Interviewer: The target is a putative acetyltransferase from Nitrincola, and the binder is a nanobody.
Target sequence: MAGLPSVRRMVLQDLVSVVEIQAMCYTEVVLESIESLASKLAVSPETCFVACEGEKVVGYLLALPWTSSAPPELNRVNDQACKEPDCVYLHDLAVSPYARKTGAGQLLVRQFLTTSEEFGFSRATLTAVQGSQAYWQRYGFCPVTPSDTLKRKLASYGEEAVFMKYGD
Starting nanobody: QVQLQESGGGLVQAGGSLRLSCAASGSTFNIGIMGWYRQAPGKEREFVAAIIRSGYTDYADSVKGRFTISRDNAKNTVYLQMNSLKPEDTAVYYCAVFVETRPPRHYWGQGTQVTVSS

Folding the sequences together gives this model.
């Protein structure tokens, strides 16, 4: 690919493409509804992005300010901002299978990390699923040894889910 | 499947108002997004406005403050109130819905002509 995709802030009309990409990427899990996705976008529009080839959305990243102690609940309408956030939580990153080798995912992650620094958060967090831990370690995320409370929350993400932090 | 019926288009003087309606029928349970697009002669179809079931909206910059989208979930009907119309708003206006099936699907109306004279 000669040109890189561009990255911009997500808007509501992008959710059509987000749902389509989600459906292509997550074939065996419950997909997030438009209402759930829109609630996260509405709470924190500055931390939600799309990658575009021209006008076509080919990837997305959803993130929100959150507490670094545990991930938010899956597929829940989030109509209120976290009261005392200390990190930016990367909720979801997906790239269309037809655009994976274009660098779209890398551009989205770099935008996420840049945005976290601009907001003054000293750390970013995520939940690695389906064996993705090594991918995130390349960006400097490190696994967190879970407390019993965190283990129970992680159970909803799957048996191999690992909560990870970037920064300190 | 889903069928869409637009109404409310017509001829109006600049500065005037029109209200478009689009009723969805058929398998309408999972309509997630309803919206309006328009296409002027010789131009690509462009986004105008969208609304989701809970009421969140989005608008193209060119219509913000002049157009208002709304929906009646009980009637599966979306509306576009167009105020302060300009000749540049002249186009065929298309209703569109996005249905949250697997795979997700788009349905489009046949369009309704809006003509704004100067």
């Amino acid at each position: 690919m000669a040109g890189l995709p561009s990255v911009r802030r997500m808007v509501l009309q992008d959710l059509v493409s987000v749902v389509e990409i989600q459906a292509m990427c997550y074939t065996e899990v419950v997909l997030e509804s438009i209402e759930s996705l829109a609630s996260k976008l509405a709470v924190s529009p500055e931390t939600c992005f799309v990658a575009c080839e021209g006008e076509k959305v080919v990837g997305y990243l959803l993130a929100l300010p959150w507490t670094s102690s545990a991930p938010p609940e899956l597929n829940r309408v989030n109509d209120q901002a976290c009261k005392e956030p200390d990190c930016v939580y990367l909720h979801d990153l997906a790239v269309s299978p037809y655009a994976r080798k274009t660098g779209a995912g890398q551009l989205l992650v770099r935008q996420f990390l840049t945005t976290s620094e601009e907001f003054g958060f000293s750390r970013a967090t995520l939940t690695a699923v389906q064996g993705s831990q090594a991918y995130w370690q390349r960006y400097g995320f490190c696994p967190v040894t879970p407390s019993d409370t965190l283990k129970r929350k992680l159970a909803s993400y799957g048996e191999e889910a690992v909560f990870m932090k970037y920064g300190d | 499947q889903v069928q869409l019926q637009e109404s409310g288009g017509g001829l109006v003087q600049a500065g005037g108002s029109l209200r478009l309606s689009c009723a969805a029928s058929g398998s309408t349970f999972n309509i997630g997004i309803m919206g309006w697009y328009r296409q002027a002669p010789g131009k690509e179809r462009e986004f105008v406005a969208a609304i989701i079931r809970s009421g969140y909206t989005d608008y193209a910059d060119s219509v913000k403050g002049r157009f208002t989208i709304s929906r009646d979930n009980a009637k599966n009907t979306v509306y576009l109130q167009m105020n302060s119309l300009k000749p540049e708003d002249t186009a065929v206006y298309y209703c569109a819905v996005f249905v949250e099936t697997r795979p997700p699907r788009h349905y489009w109306g046949q369009g309704t002509q809006v003509t704004v004279s100067s």

Designer: Every structure and effect discussed here is computed, with effects judged from how a prediction model rates the interface, and nothing is measured. Residues are counted straight along each chain, not by an antibody scheme.

Interviewer: The first trial is F98L. What does F98 do?

Designer: F98 sits in CDR3 and packs against the target's V16, V19, E20 and I34. With leucine there, the design outperforms the starting one in silico and becomes the current lead. L98 keeps V16, V19 and I34 but lets go of E20, while the binder's I33 gains the target's L15. Leucine probably suits this patch because it is greasy, yet smaller than phenylalanine.

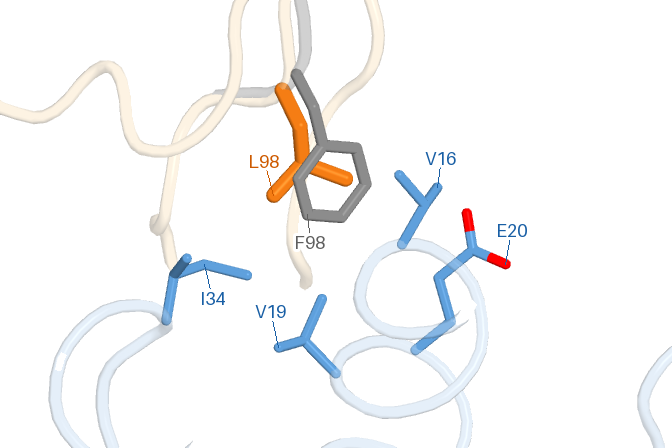
F98L in close-up, with the old side chain in gray, the new one in orange and the target's V16, V19, E20 and I34 in blue. Dashes in these pictures mark polar contacts in a single prediction; a bond that most other predictions lack is treated as absent in the text.

Interviewer: Next is H106Q, also in CDR3. What is at stake?

Designer: H106 packs on the target's V16 and E20 and hydrogen-bonds to E20. The mutation comes out ahead in the prediction, so Q106 joins L98 in the current lead. The contacts don't explain why: Q106 only grazes V16, the bond to E20 is gone, and L98 loses its hold on V19.

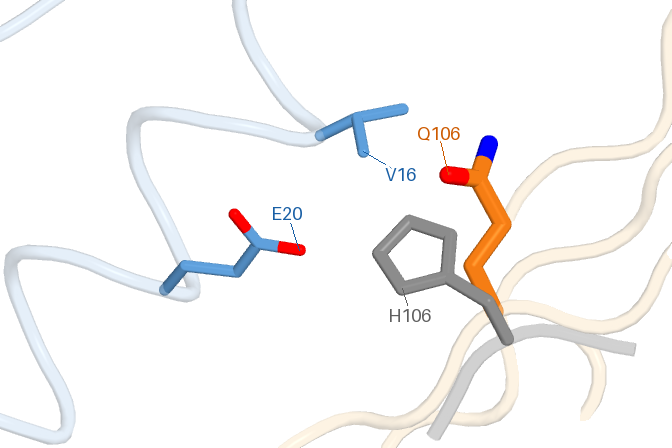
H106Q in close-up, beside the target's V16 and E20.

Interviewer: Then R102K, which keeps the positive charge. What does the arginine hold?

Designer: Its side chain hydrogen-bonds to the backbone of the target's Y26 and lies against L31. Predicted binding is weaker with lysine, and R102 stays. K102 has no lasting contact with the target, so charge alone is probably not enough to replace what arginine does here.

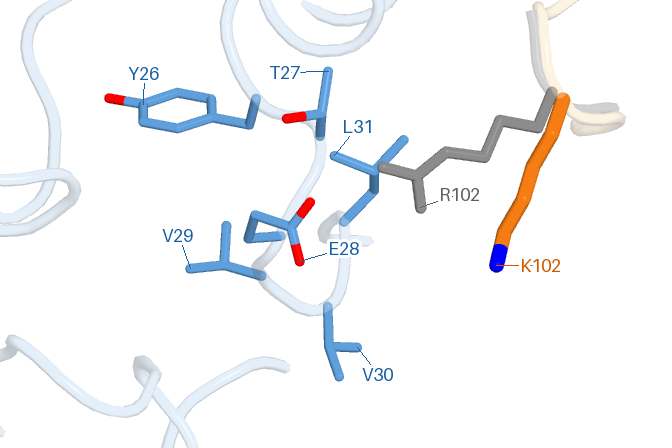
R102K in close-up, near the target's loop residues Y26 to L31.

Interviewer: The following trial pairs G32M in CDR1 with I52Q in CDR2. What do those two touch?

Designer: G32 just brushes the target's I34. I52 does more, packing on L12, I34 and E35. The pair is expected to be a much weaker binder, and the current lead is kept. The model no longer places the complex with confidence, so there are no new contacts to read. Polar glutamine is a doubtful swap for greasy isoleucine, but this trial can't divide the blame between the two.

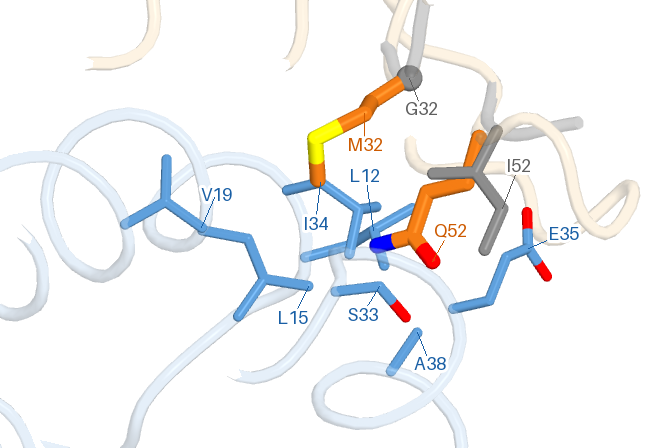
G32M + I52Q laid onto the earlier design's pose, with the target's L12, L15, V19, S33, I34, E35 and A38.

Interviewer: Back to position 98, with L98A. What does leucine touch by now?

Designer: In the current lead it packs on the target's V16 and I34. Alanine underperforms badly in silico, so leucine remains. A98 reaches V16 but not I34, and the neighbors shift: the binder's I33 trades L15 and V16 for Q13, I52 loses I34, Y37 picks up Q13, and F47 picks up V11. Alanine is probably too small to fill the space.

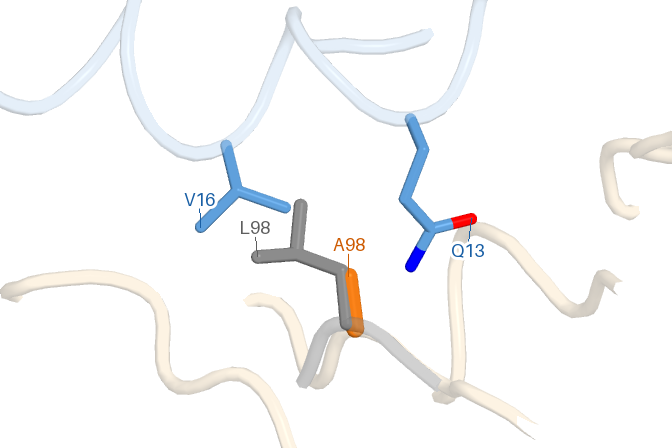
L98A, with the old binder laid onto the new pose, beside the target's Q13 and V16.

Interviewer: S54N swaps one small polar residue in CDR2 for a larger one. What does the serine do?

Designer: It hydrogen-bonds to the target's E35 twice over, through its backbone and through its side chain. Predicted binding is far weaker with asparagine, and S54 stays. N54 packs on E35 without either bond. R53 gives up its own backbone bond to E35 for a salt bridge, I52 loses I34 and E35, and the binder's E100 comes near E35, like charge facing like. The extra bulk of asparagine may be what disturbs this tight spot, and the salt bridge doesn't make up for it.

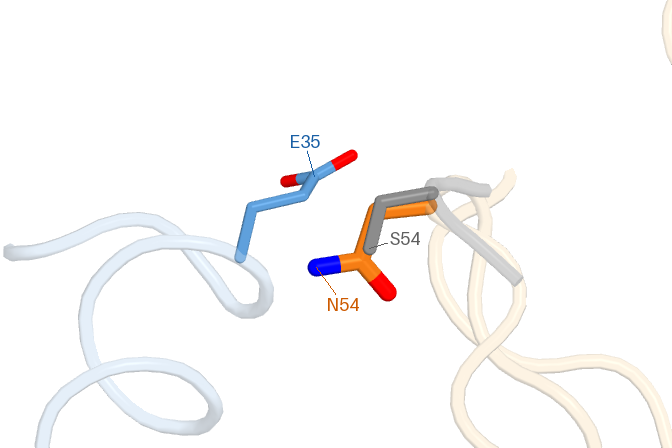
S54N in close-up, next to the target's E35.

Interviewer: Y56F removes only a hydroxyl. What is Y56 touching?

Designer: The target's A38 and A42, two small residues on a helix. Predicted binding is essentially unchanged, so the tyrosine is kept. F56 still packs on A42, though no longer on A38. The tyrosine's hydroxyl makes no hydrogen bond to the target in the model, which fits how little its loss matters; the aromatic ring is common to both.

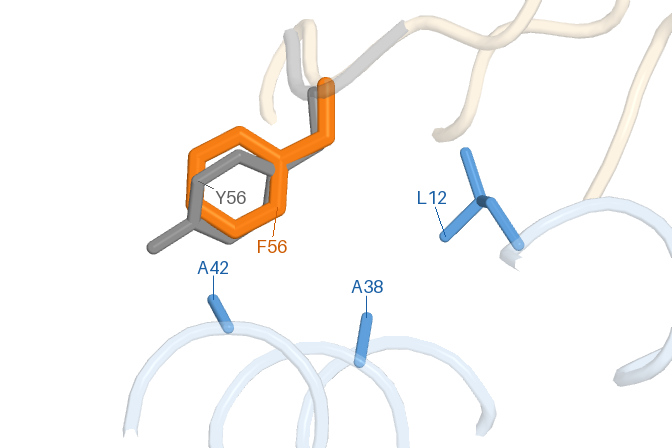
Y56F in close-up, with the target's L12, A38 and A42.

Interviewer: Now T57P + D58Q, neighbors in CDR2. What are their roles?

Designer: T57 hardly meets the target, just skimming L12. The side chain of D58 hydrogen-bonds to the backbone of the target's L12 and Q13, and it also packs on L12. Together the mutations come out far behind in the prediction, and neither is carried forward. The complex loses its confident placement, so the contacts can't say which one does the harm.

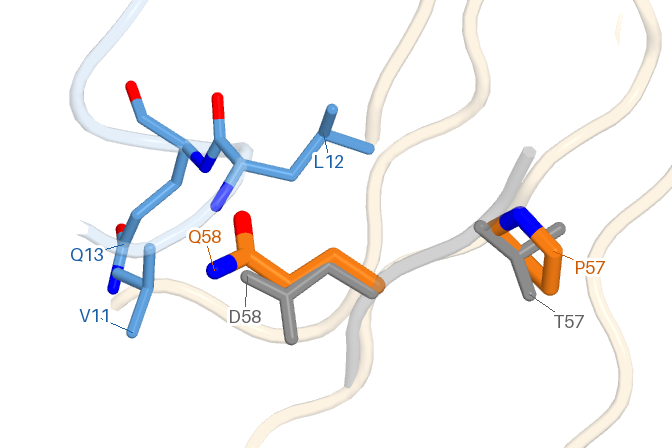
T57P + D58Q laid onto the earlier design's pose, near the target's V11, L12 and Q13.

Interviewer: P103R puts a positive charge into CDR3. Does P103 contact anything?

Designer: Nothing lasting. The variant's predicted binding is about level with the current lead, which stays as it is. R103 finds no steady partner on the target either, which fits the flat result. The one change is elsewhere: D58 drops its bond to the backbone of Q13.

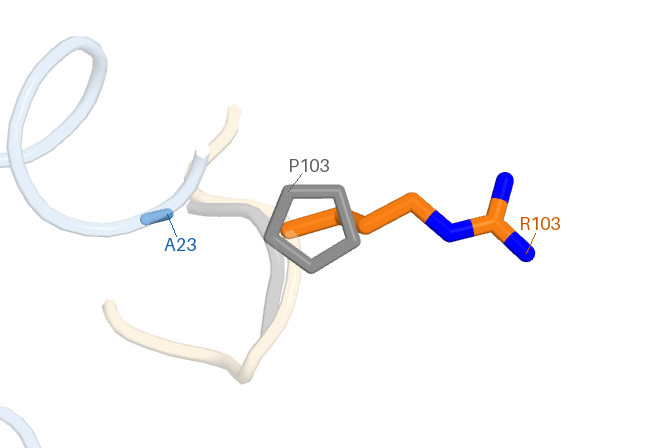
P103R in close-up, with the target's A23.

Interviewer: T57P comes up again, this time alone. Is anything different at the interface?

Designer: The starting point is the same, a residue that only skims the target's L12. Even alone, the mutation is expected to make a far weaker binder, so T57 stays. P57 skims L12 just as before, while R53 now packs on E35 and Y56 on L12. Those contacts don't account for the drop; proline's rigidity may unsettle the loop. The result shows that T57P is enough to sink the earlier pair, but it leaves D58Q unjudged.

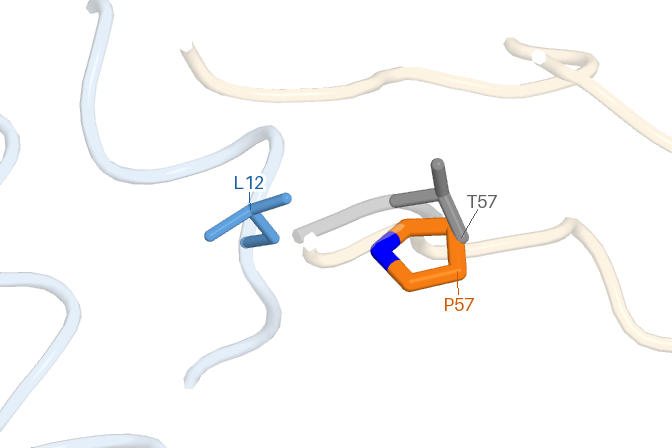
T57P in close-up, beside the target's L12.

Interviewer: E100T + P104Y changes two CDR3 positions. What do they hold?

Designer: The side chain of E100 hydrogen-bonds to the backbone of the target's I34 and packs on that residue. P104 packs on V19 and E20. The double variant underperforms by a wide margin in silico, and both original residues remain. With no trustworthy pose, the cause stays open: threonine removes a charge and tyrosine adds bulk, and either could hurt.

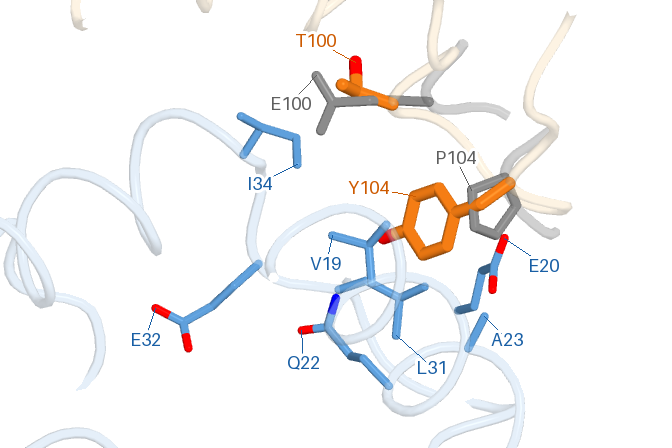
E100T + P104Y laid onto the earlier design's pose, near the target's V19, E20, Q22, A23, L31, E32 and I34.

Interviewer: In CDR1, the next trial is G32Y + I33N. What is there beforehand?

Designer: G32 brushes the target's I34, and I33 packs on L15, V16 and I34. Predicted binding is greatly reduced, so the current lead holds. The model can't settle on a pose. Polar asparagine among those greasy residues is a likely problem, but the tyrosine may share the blame.

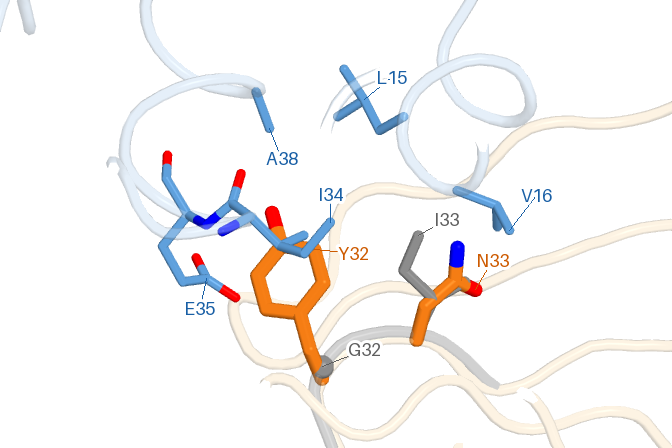
G32Y + I33N laid onto the earlier design's pose, with the target's L15, V16, I34, E35 and A38.

Interviewer: D58S + P103R brings the arginine back with a new partner. What does D58 offer at this point?

Designer: As before, its side chain bonds to the backbone of L12 and Q13 and packs on L12, while P103 touches nothing steadily. The pair comes out ahead in the prediction, and both mutations enter the current lead. S58 still packs on L12 and now hydrogen-bonds to Q13 itself; L98 regains V19, and R103 stays without a contact. Since P103R alone changes next to nothing, the gain seems to depend on D58S, although serine isn't tested by itself. A small, uncharged polar residue may simply suit this spot.

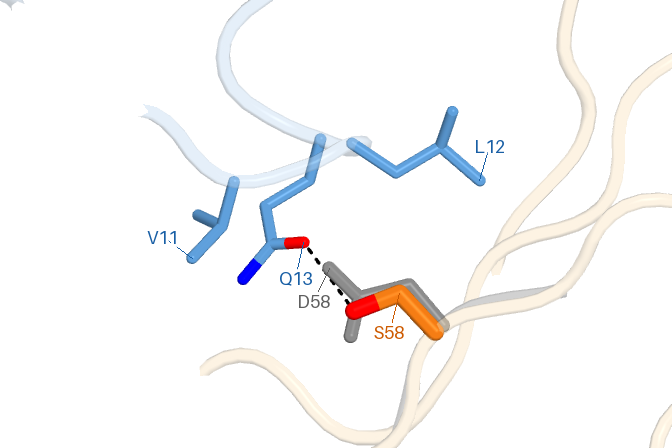
D58S in close-up, with the target's V11, L12 and Q13.

Interviewer: L98I swaps leucine for an isomer of the same size. What would it have to replace?

Designer: Packing on the target's V16, V19 and I34. Isoleucine is predicted to bind far more weakly, and leucine stays. No confident pose emerges, so contacts give no explanation. Size and greasiness are matched, which leaves side-chain shape as a plausible cause.

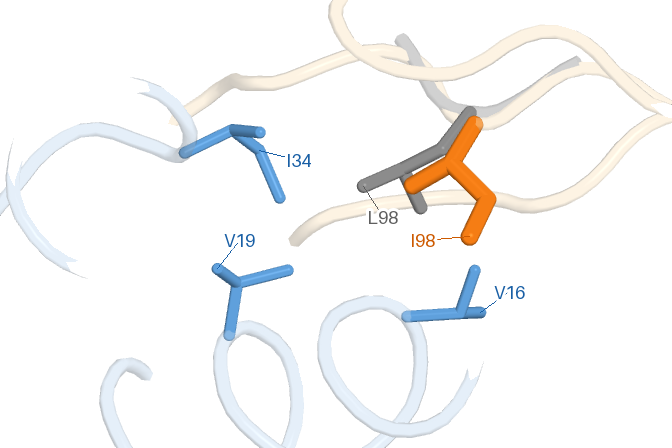
L98I laid onto the earlier design's pose, near the target's V16, V19 and I34.

Interviewer: And I52M, one greasy residue for another?

Designer: I52 packs on the target's L12, I34 and E35. Methionine falls far behind in the prediction, so I52 is retained. Again the pose is lost and the contacts are silent. Methionine is longer and more flexible, which may fit poorly here.

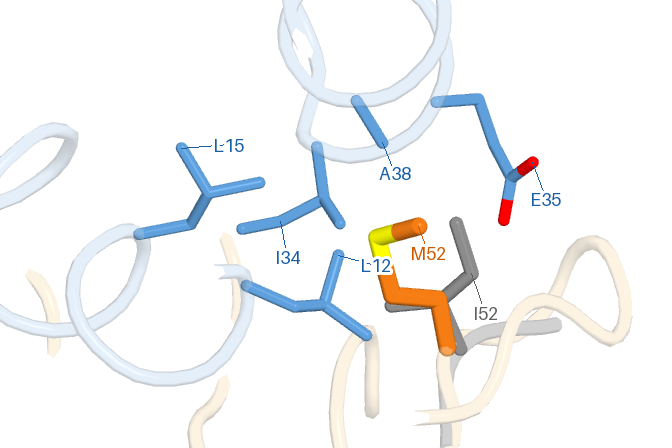
I52M laid onto the earlier design's pose, with the target's L12, L15, I34, E35 and A38.

Interviewer: Which design leads overall?

Designer: The one carrying D58S, F98L, P103R and H106Q. It is predicted to be a far stronger binder than the starting nanobody.
Final design: QVQLQESGGGLVQAGGSLRLSCAASGSTFNIGIMGWYRQAPGKEREFVAAIIRSGYTSYADSVKGRFTISRDNAKNTVYLQMNSLKPEDTAVYYCAVLVETRRPRQYWGQGTQVTVSS

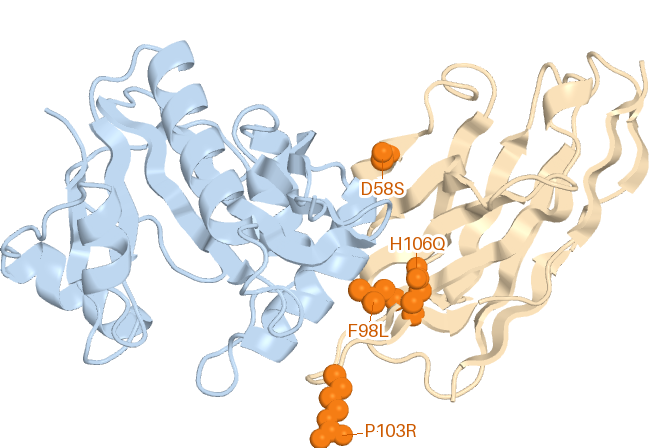
The whole final complex, with the target in pale blue, the binder in pale orange and the changed side chains as orange spheres.

Interviewer: So what does this target want from a binder?

Designer: The predictions favor a greasy core set against the target's L12, V16, V19 and I34. Leucine is the best of four residues tried at 98: phenylalanine is weaker, and alanine and isoleucine are much weaker. I52 looks equally particular, since methionine fails there, as does glutamine, though only alongside G32M. I33 is best left greasy, with the caution that asparagine is tried only together with G32Y.

Around that core, small polar groups do the work. S54 bonds to E35, and asparagine is a poor stand-in. At 58, serine looks better than aspartate, though it arrives with P103R. E100 and P104 hold good contacts and are best left alone, but their only trial changes both. Position 56 accepts either tyrosine or phenylalanine.

The predictions also warn against proline at 57, even though T57 hardly touches the target. Lysine is a weaker choice than arginine at 102, although R102 has no listed contact in the final model. And H106Q is a reminder that a predicted gain can come with fewer visible contacts. Whether any of these designs really binds remains unknown.